Interviewer: The target is carbon monoxide dehydrogenase from Sulfolobus acidocaldarius: MPQKLSGKFKVKDPAKAVQFASNYSNFISCIPTARDIKDKKFKLDATVGAMKVTVDGELIDYKITENGYVATVQIRGPGVTTTTTTKSTLNGDEVTWEAEYKNEGSMVAMLGNLLDTSVQTMMNQTAECIKNKLNS

The starting nanobody, numbered sequentially along its chain, is: QVQLVESGGGLVQPGGSLRLSCVASGFTVSDYVMNWFRQAPGKEREFVAGVLDRSDFTYYADSVKGRFTVSRDDAKNTVYLQMNSLKPEDTGVYYCKRKDLKTGSSLWGQGTQVTVSS

A model of the two together, with the target as the first chain:
Amino acid sequence: MPQKLSGKFKVKDPAKAVQFASNYSNFISCIPTARDIKDKKFKLDATVGAMKVTVDGELIDYKITENGYVATVQIRGPGVTTTTTTKSTLNGDEVTWEAEYKNEGSMVAMLGNLLDTSVQTMMNQTAECIKNKLNS
Amino acid sequence: QVQLVESGGGLVQPGGSLRLSCVASGFTVSDYVMNWFRQAPGKEREFVAGVLDRSDFTYYADSVKGRFTVSRDDAKNTVYLQMNSLKPEDTGVYYCKRKDLKTGSSLWGQGTQVTVSS
Repeated sequence: MPQKLSGKFKVKDPAKAVQFASNYSNFISCIPTARDIKDKKFKLDATVGAMKVTVDGELIDYKITENGYVATVQIRGPGVTTTTTTKSTLNGDEVTWEAEYKNEGSMVAMLGNLLDTSVQTMMNQTAECIKNKLNS
Repeated sequence: QVQLVESGGGLVQPGGSLRLSCVASGFTVSDYVMNWFRQAPGKEREFVAGVLDRSDFTYYADSVKGRFTVSRDDAKNTVYLQMNSLKPEDTGVYYCKRKDLKTGSSLWGQGTQVTVSS
């Protein structure tokens, strides 16, 4: 069963949101702890409960739309692969985003809700980074 | 009174080039976001390229980046789409669109057919 998360935020200058969406590097720059970025591939530090793990991330698809983007990110850790698809839409001065994610792998049952909390925290932190960049 | 008129479409072989024009009447193109969209038969309209209002900033769908160039000539009140290295997948009706970012309103042209076939 896919998991869902959404949110919205205001932007001072809608043109900046269009400009941000036009380059997928801007999206990647807001993924928490993303580093060693080589085009669409990167590393990050995932926190699951008390554990911190360095995992591999990749932006596997990015579609620019009239009023935003659709981004698909895959994060591969020990025994877990998380695939997230986020749709972001600008209407007037408001950005609305909606994401679905799926966790797969041998460790998913063991990690349980800790994994969902980790993924959802990372998504909200990404959205906050974007909001702050568009409103700075 | 306010309108957009596209032209320059046609039949072209794969690898060829076309330049589309969108002539605006009744408003100044630099005051609005100007976009190109396309629609293949049986598919929804999809974004191709755009240029921001009051700016020379351009942006592109991944499928056309590096091959297409959008531009605006304020003196002629016209937006262009230069399409190079055309592929059969680029076939469709190409529309010019005016978008007001503040209100979200849109004005569409009637479209021009582009067919890429060997």

Designer: Every structure and binding effect here is computed, not measured.

Interviewer: Is the binder mutation L52→F predicted to improve on the starting design?

Designer: No, it is a large step backward. The binder's L52, in CDR2, rests against V18 on a target helix. With phenylalanine the model finds no reliable placement, perhaps because the larger, rigid ring fits poorly there.

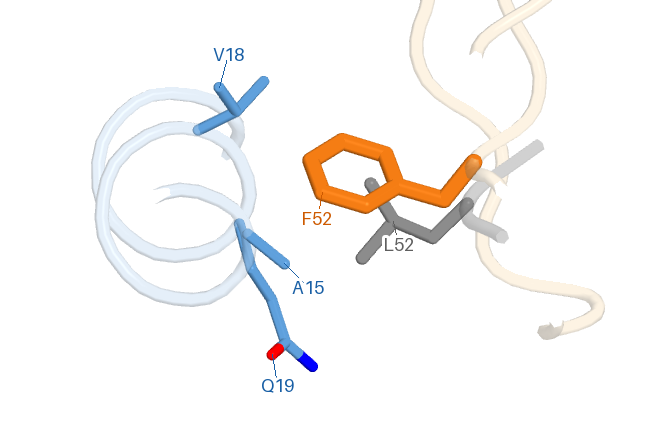
Binder L52→F near target A15, V18 and Q19, with the old side chain gray, the new one orange and target residues blue. In every panel, a dashed line is a polar contact in that particular model; a bond that most other predictions lack is treated as absent in the text.

Interviewer: Would V33→L + K102→R + S106→N be preferred over the start?

Designer: Yes, it is predicted to bind better and becomes the parent for further mutations. Binder L33 in CDR1 now grazes target E66, while in CDR3, R102 and N106 only brush target G92 and E66 respectively, as their predecessors do. Elsewhere, binder N35 gains a hydrogen bond to E66, and binder Y59 settles against that residue and bonds to its backbone. The benefit may be indirect, and no single mutation can claim it.

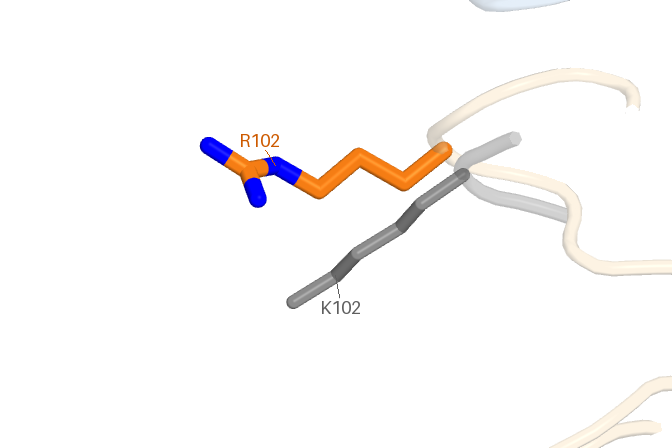
Binder K102→R, with no target residue close enough to be drawn.

Interviewer: In the model, does Y59→H tighten or loosen the complex?

Designer: It loosens the modelled complex greatly, leaving no dependable pose. Binder Y59, in CDR2, lies against target V18, S22, I64 and E66. The smaller, more polar histidine probably cannot cover that patch while reaching the E66 backbone.

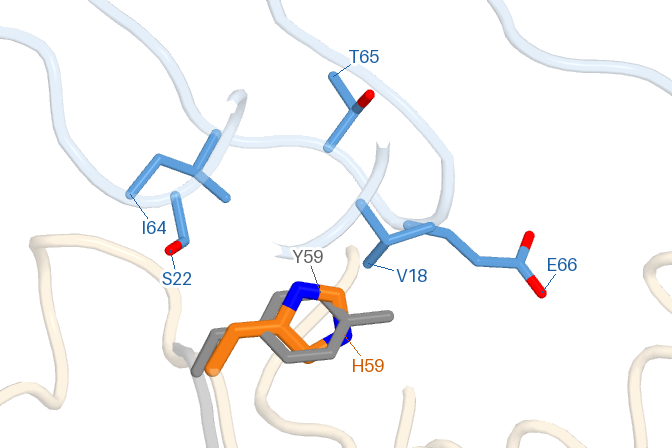
Binder Y59→H with target V18, S22, I64 and E66.

Interviewer: Any binding penalty from L52→F in this parent?

Designer: Yes, a heavy predicted penalty. Leucine still meets target V18, and the ring again leaves the docking uncertain, so the intervening mutations do not rescue it.

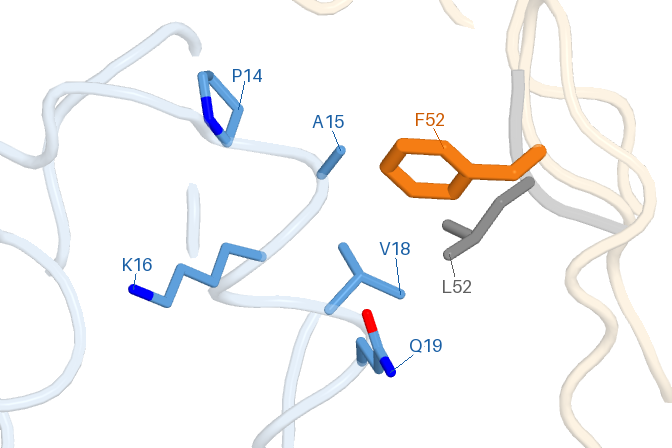
Binder L52→F beside target P14, A15, V18 and Q19.

Interviewer: Is N35→Y + L101→Y expected to be an improvement?

Designer: No, a major setback, with no trustworthy pose. In the parent, N35 in CDR1 hydrogen-bonds to target E66, and L101 in CDR3 nestles against target P14, A15 and V18. Tyrosine could crowd either site, but this variant cannot say which.

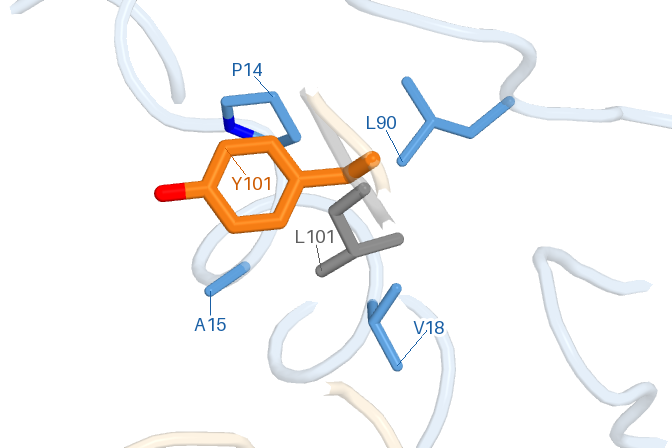
Binder L101→Y overlaid on the parent's pose, with target P14, A15, V18 and L90.

Interviewer: Would the model prefer D53→E + F57→Y over the parent?

Designer: Yes, predicted binding is better, and both CDR2 mutations carry forward. Binder position 53 only skims target A15 with either acid. Binder Y57 keeps the ring contact with target Q19 and turns its contact with target S22 into a hydrogen bond, plausibly through the added hydroxyl. Binder L52 also reaches Q19 now. The tyrosine is a tempting explanation, but neither mutation appears alone.

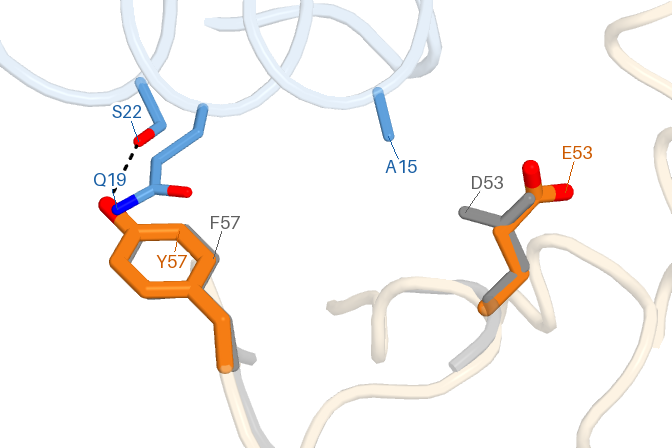
Binder D53→E + F57→Y with target A15, Q19 and S22.

Interviewer: Does Y59→H tighten or loosen this new parent's complex?

Designer: It loosens it sharply in the prediction. Tyrosine here touches target V18, S22 and I64 and bonds to the E66 backbone, whereas histidine again yields no convincing arrangement.

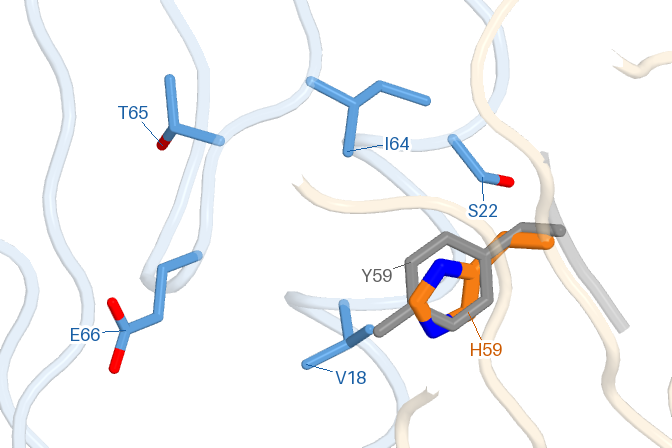
Binder Y59→H beside target V18, S22, I64, T65 and E66.

Interviewer: Any penalty from L101→Y alone?

Designer: Yes, a large computed one, so this mutation is harmful even without N35→Y. Leucine's contacts with target P14, A15 and V18 give way to an unresolved pose. That nonpolar helical patch seems ill suited to a bulky ring with a polar tip.

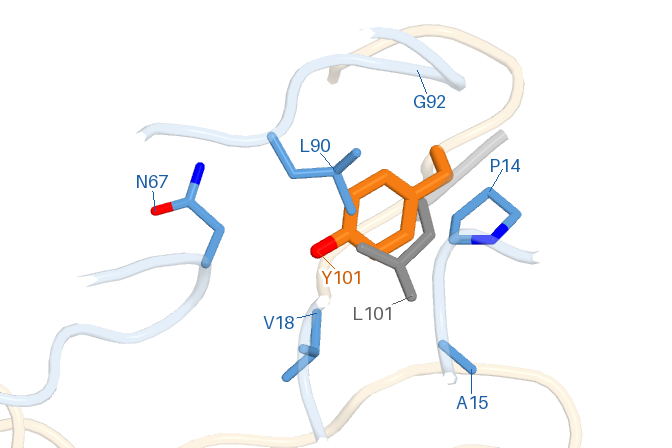
Binder L101→Y overlaid on the parent's pose, with target P14, A15, V18 and G92.

Interviewer: Is L101→G predicted to improve on the parent?

Designer: No, it falls far behind, and the model cannot place the binder with confidence. Glycine removes the side chain covering that same patch and makes the loop more flexible, and either effect could hurt.

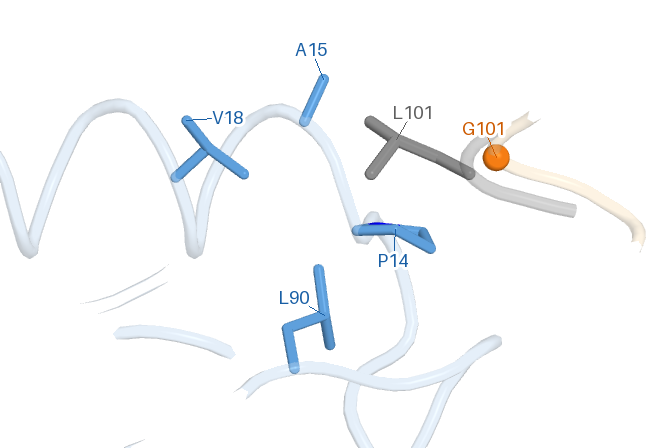
Binder L101→G overlaid on the parent's pose, with target P14, A15, V18 and L90.

Interviewer: Would L33→Y + L52→F + L101→T be preferred for engaging the target?

Designer: No, the parent is predicted to bind far better. Its L33 grazes target E66, its L52 meets target V18 and Q19, and its L101 covers the helical patch. The variant has no settled pose. L52→F is damaging alone in earlier parents, so the other mutations cannot be judged separately.

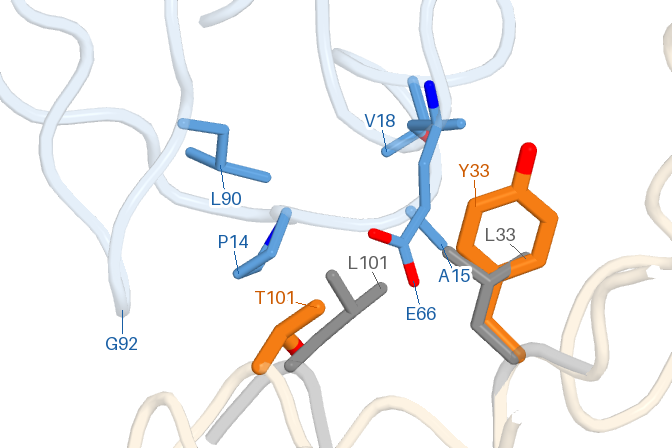
Binder L33→Y + L101→T overlaid on the parent's pose, with target P14, A15, V18 and E66.

Interviewer: Does Y59→R tighten or loosen the modelled complex?

Designer: It loosens it in the model, though less drastically than histidine. Arginine keeps contact with target V18 and S22 and hydrogen-bonds to S22 and the backbones of T65 and E66. However, it gives up target I64, binder Y57 loses its bond to S22, and binder N35 loses its packing against E66. New polar bonds apparently do not make up for tyrosine's fit.

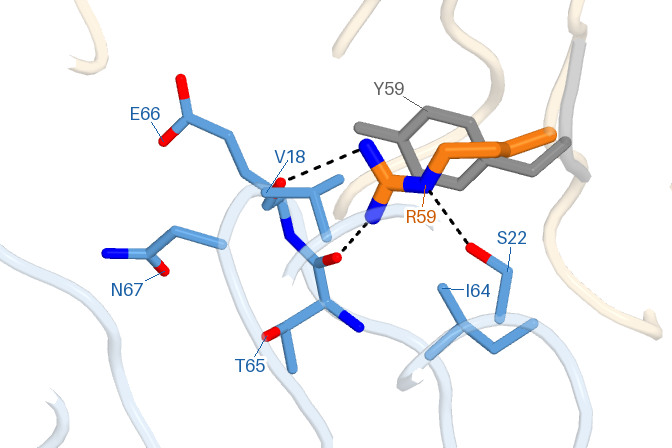
Binder Y59→R with target V18, S22, I64, T65 and E66.

Interviewer: Any binding cost from E53→D + L101→V?

Designer: Yes, a steep predicted cost, with no reliable docking. Binder E53 hardly reaches target A15, so suspicion falls on valine, which may be too short to replace leucine against target P14, A15 and V18. The pairing leaves that unproven.

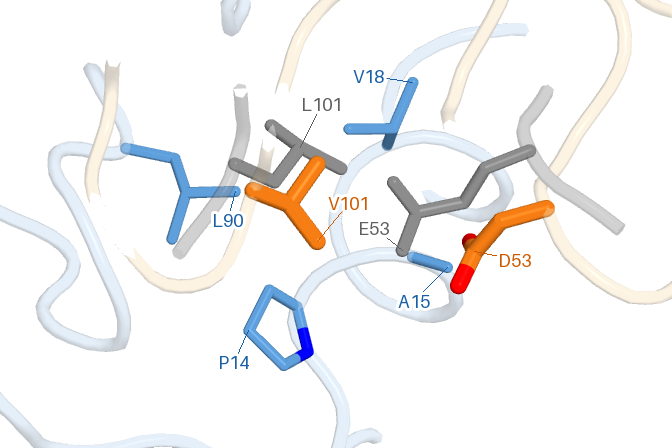
Binder E53→D + L101→V overlaid on the parent's pose, with target P14, A15 and V18.

Interviewer: Is K99→R predicted to be an improvement?

Designer: Yes, a large one, and it becomes the parent. In CDR3, lysine simply leans on target E66. Arginine hydrogen-bonds to the backbones of target E66 and L90, and both touches and bonds to target N67. Its broad guanidinium group can donate bonds in several directions, which probably suits this loop and nearby strand.

Elsewhere, binder D62 gains a salt bridge with target K40, binder K97 bonds to the E66 backbone, and binder L33 meets target V18. Binder N35 lets go of E66, and binder F47 of target T65.

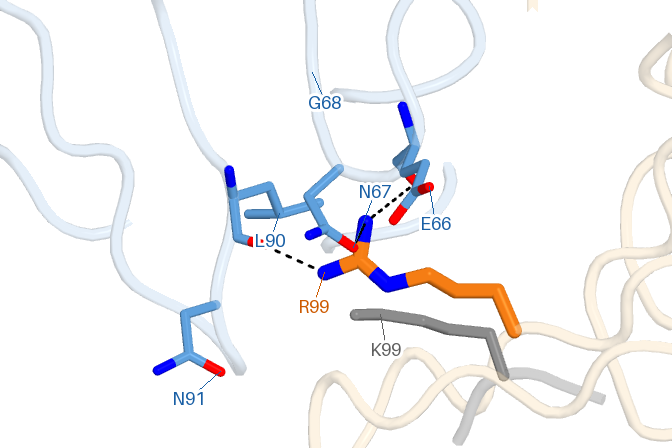
Binder K99→R with target E66, N67, G68 and L90.

Interviewer: Would L101→M be preferred over this parent?

Designer: No, the parent is expected to bind far better. Methionine keeps target P14 and V18 but misses A15. Binder F47 and Y59 gain contacts on the target's T65–E66 loop, yet the salt bridge to target K40 goes, as do binder L33's contact with V18 and binder L52's with target Q19. Leucine's shape seems to matter beyond its hydrophobicity.

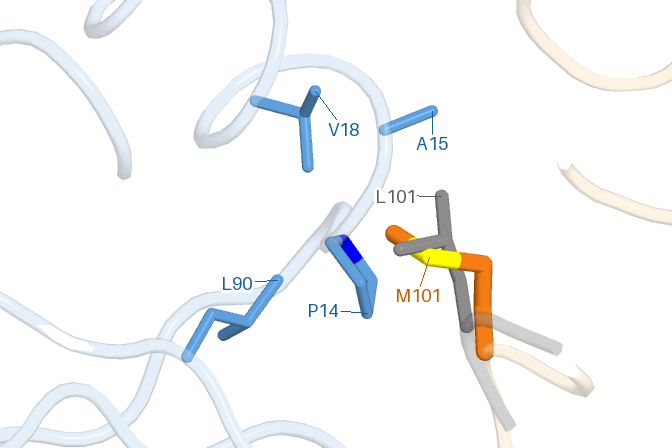
Binder L101→M with target P14, A15, V18 and L90.

Interviewer: Does L101→Y + T103→S tighten or loosen the complex?

Designer: It loosens the predicted complex greatly. Tyrosine retains target P14 and V18 and adds a backbone-to-backbone hydrogen bond with target G92, but it too misses A15. Binder position 103, in CDR3, loses a faint contact with target N91. Given its earlier result alone, tyrosine is the likelier cause.

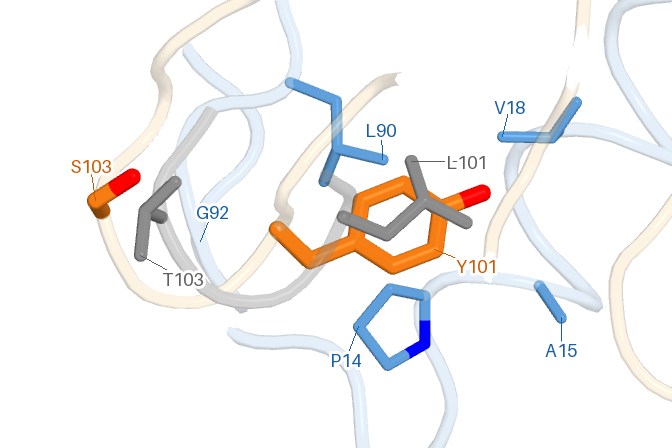
Binder L101→Y + T103→S with target P14, A15, V18 and G92.

Interviewer: Any binding penalty from L33→V?

Designer: None; it is a predicted bonus, and it is kept. Restoring the starting valine removes this position's contact with target V18, which binder Y59 also leaves. Binder N106 now lies against target E66 and hydrogen-bonds to it. Binder R99 trades its bonds to the target's N67 side chain and L90 backbone for one to the N67 backbone. The smaller residue may let CDR3 settle differently, but its own contacts do not explain the gain.

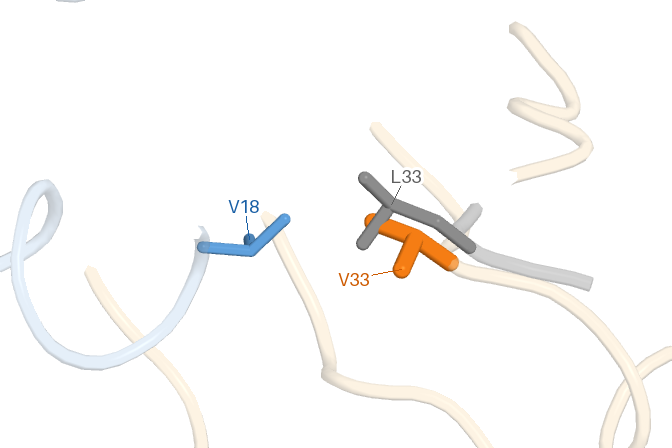
Binder L33→V with target V18.

Interviewer: Which design comes out best overall?

Designer: That variant, predicted to bind far better than the start. It carries D53→E + F57→Y + K99→R + K102→R + S106→N, and its sequence is: QVQLVESGGGLVQPGGSLRLSCVASGFTVSDYVMNWFRQAPGKEREFVAGVLERSDYTYYADSVKGRFTVSRDDAKNTVYLQMNSLKPEDTGVYYCKRRDLRTGSNLWGQGTQVTVSS

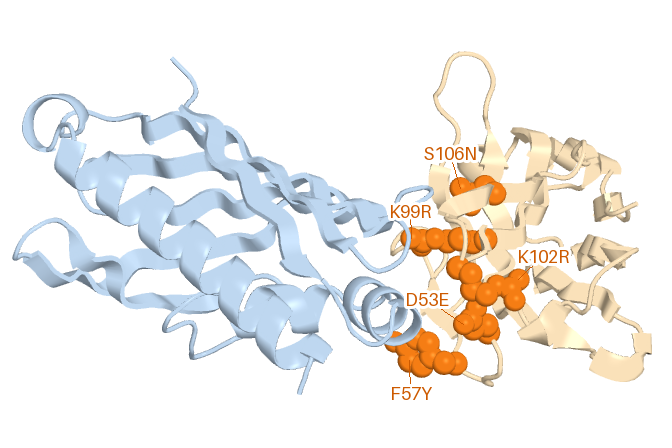
The whole final complex, with the target pale blue, the binder pale orange and side chains that differ from the start as orange spheres.

Interviewer: What does this target want from a binder?

Designer: Along the target's helix, the predictions favor leucines: binder L101 against P14, A15 and V18, and binder L52 against V18 and Q19. They favor tyrosine at binder position 59, spanning target S22 and I64, and probably at 57, bonding to S22.

At the target's E66–N67 loop they favor hydrogen-bond donors, most clearly binder R99, accompanied by K97 and N106. The binder's framework aromatics F37, F47 and W108 cover target I64 through E66, while its acidic D62 pairs with target K40. With R99 present, valine is preferred to leucine at binder position 33.

The predictions argue against phenylalanine at binder position 52, histidine or arginine at 59, and replacing L101, since every variant that does so fares far worse. Extra hydrogen bonds seem a poor trade when they cost well-fitted nonpolar contact.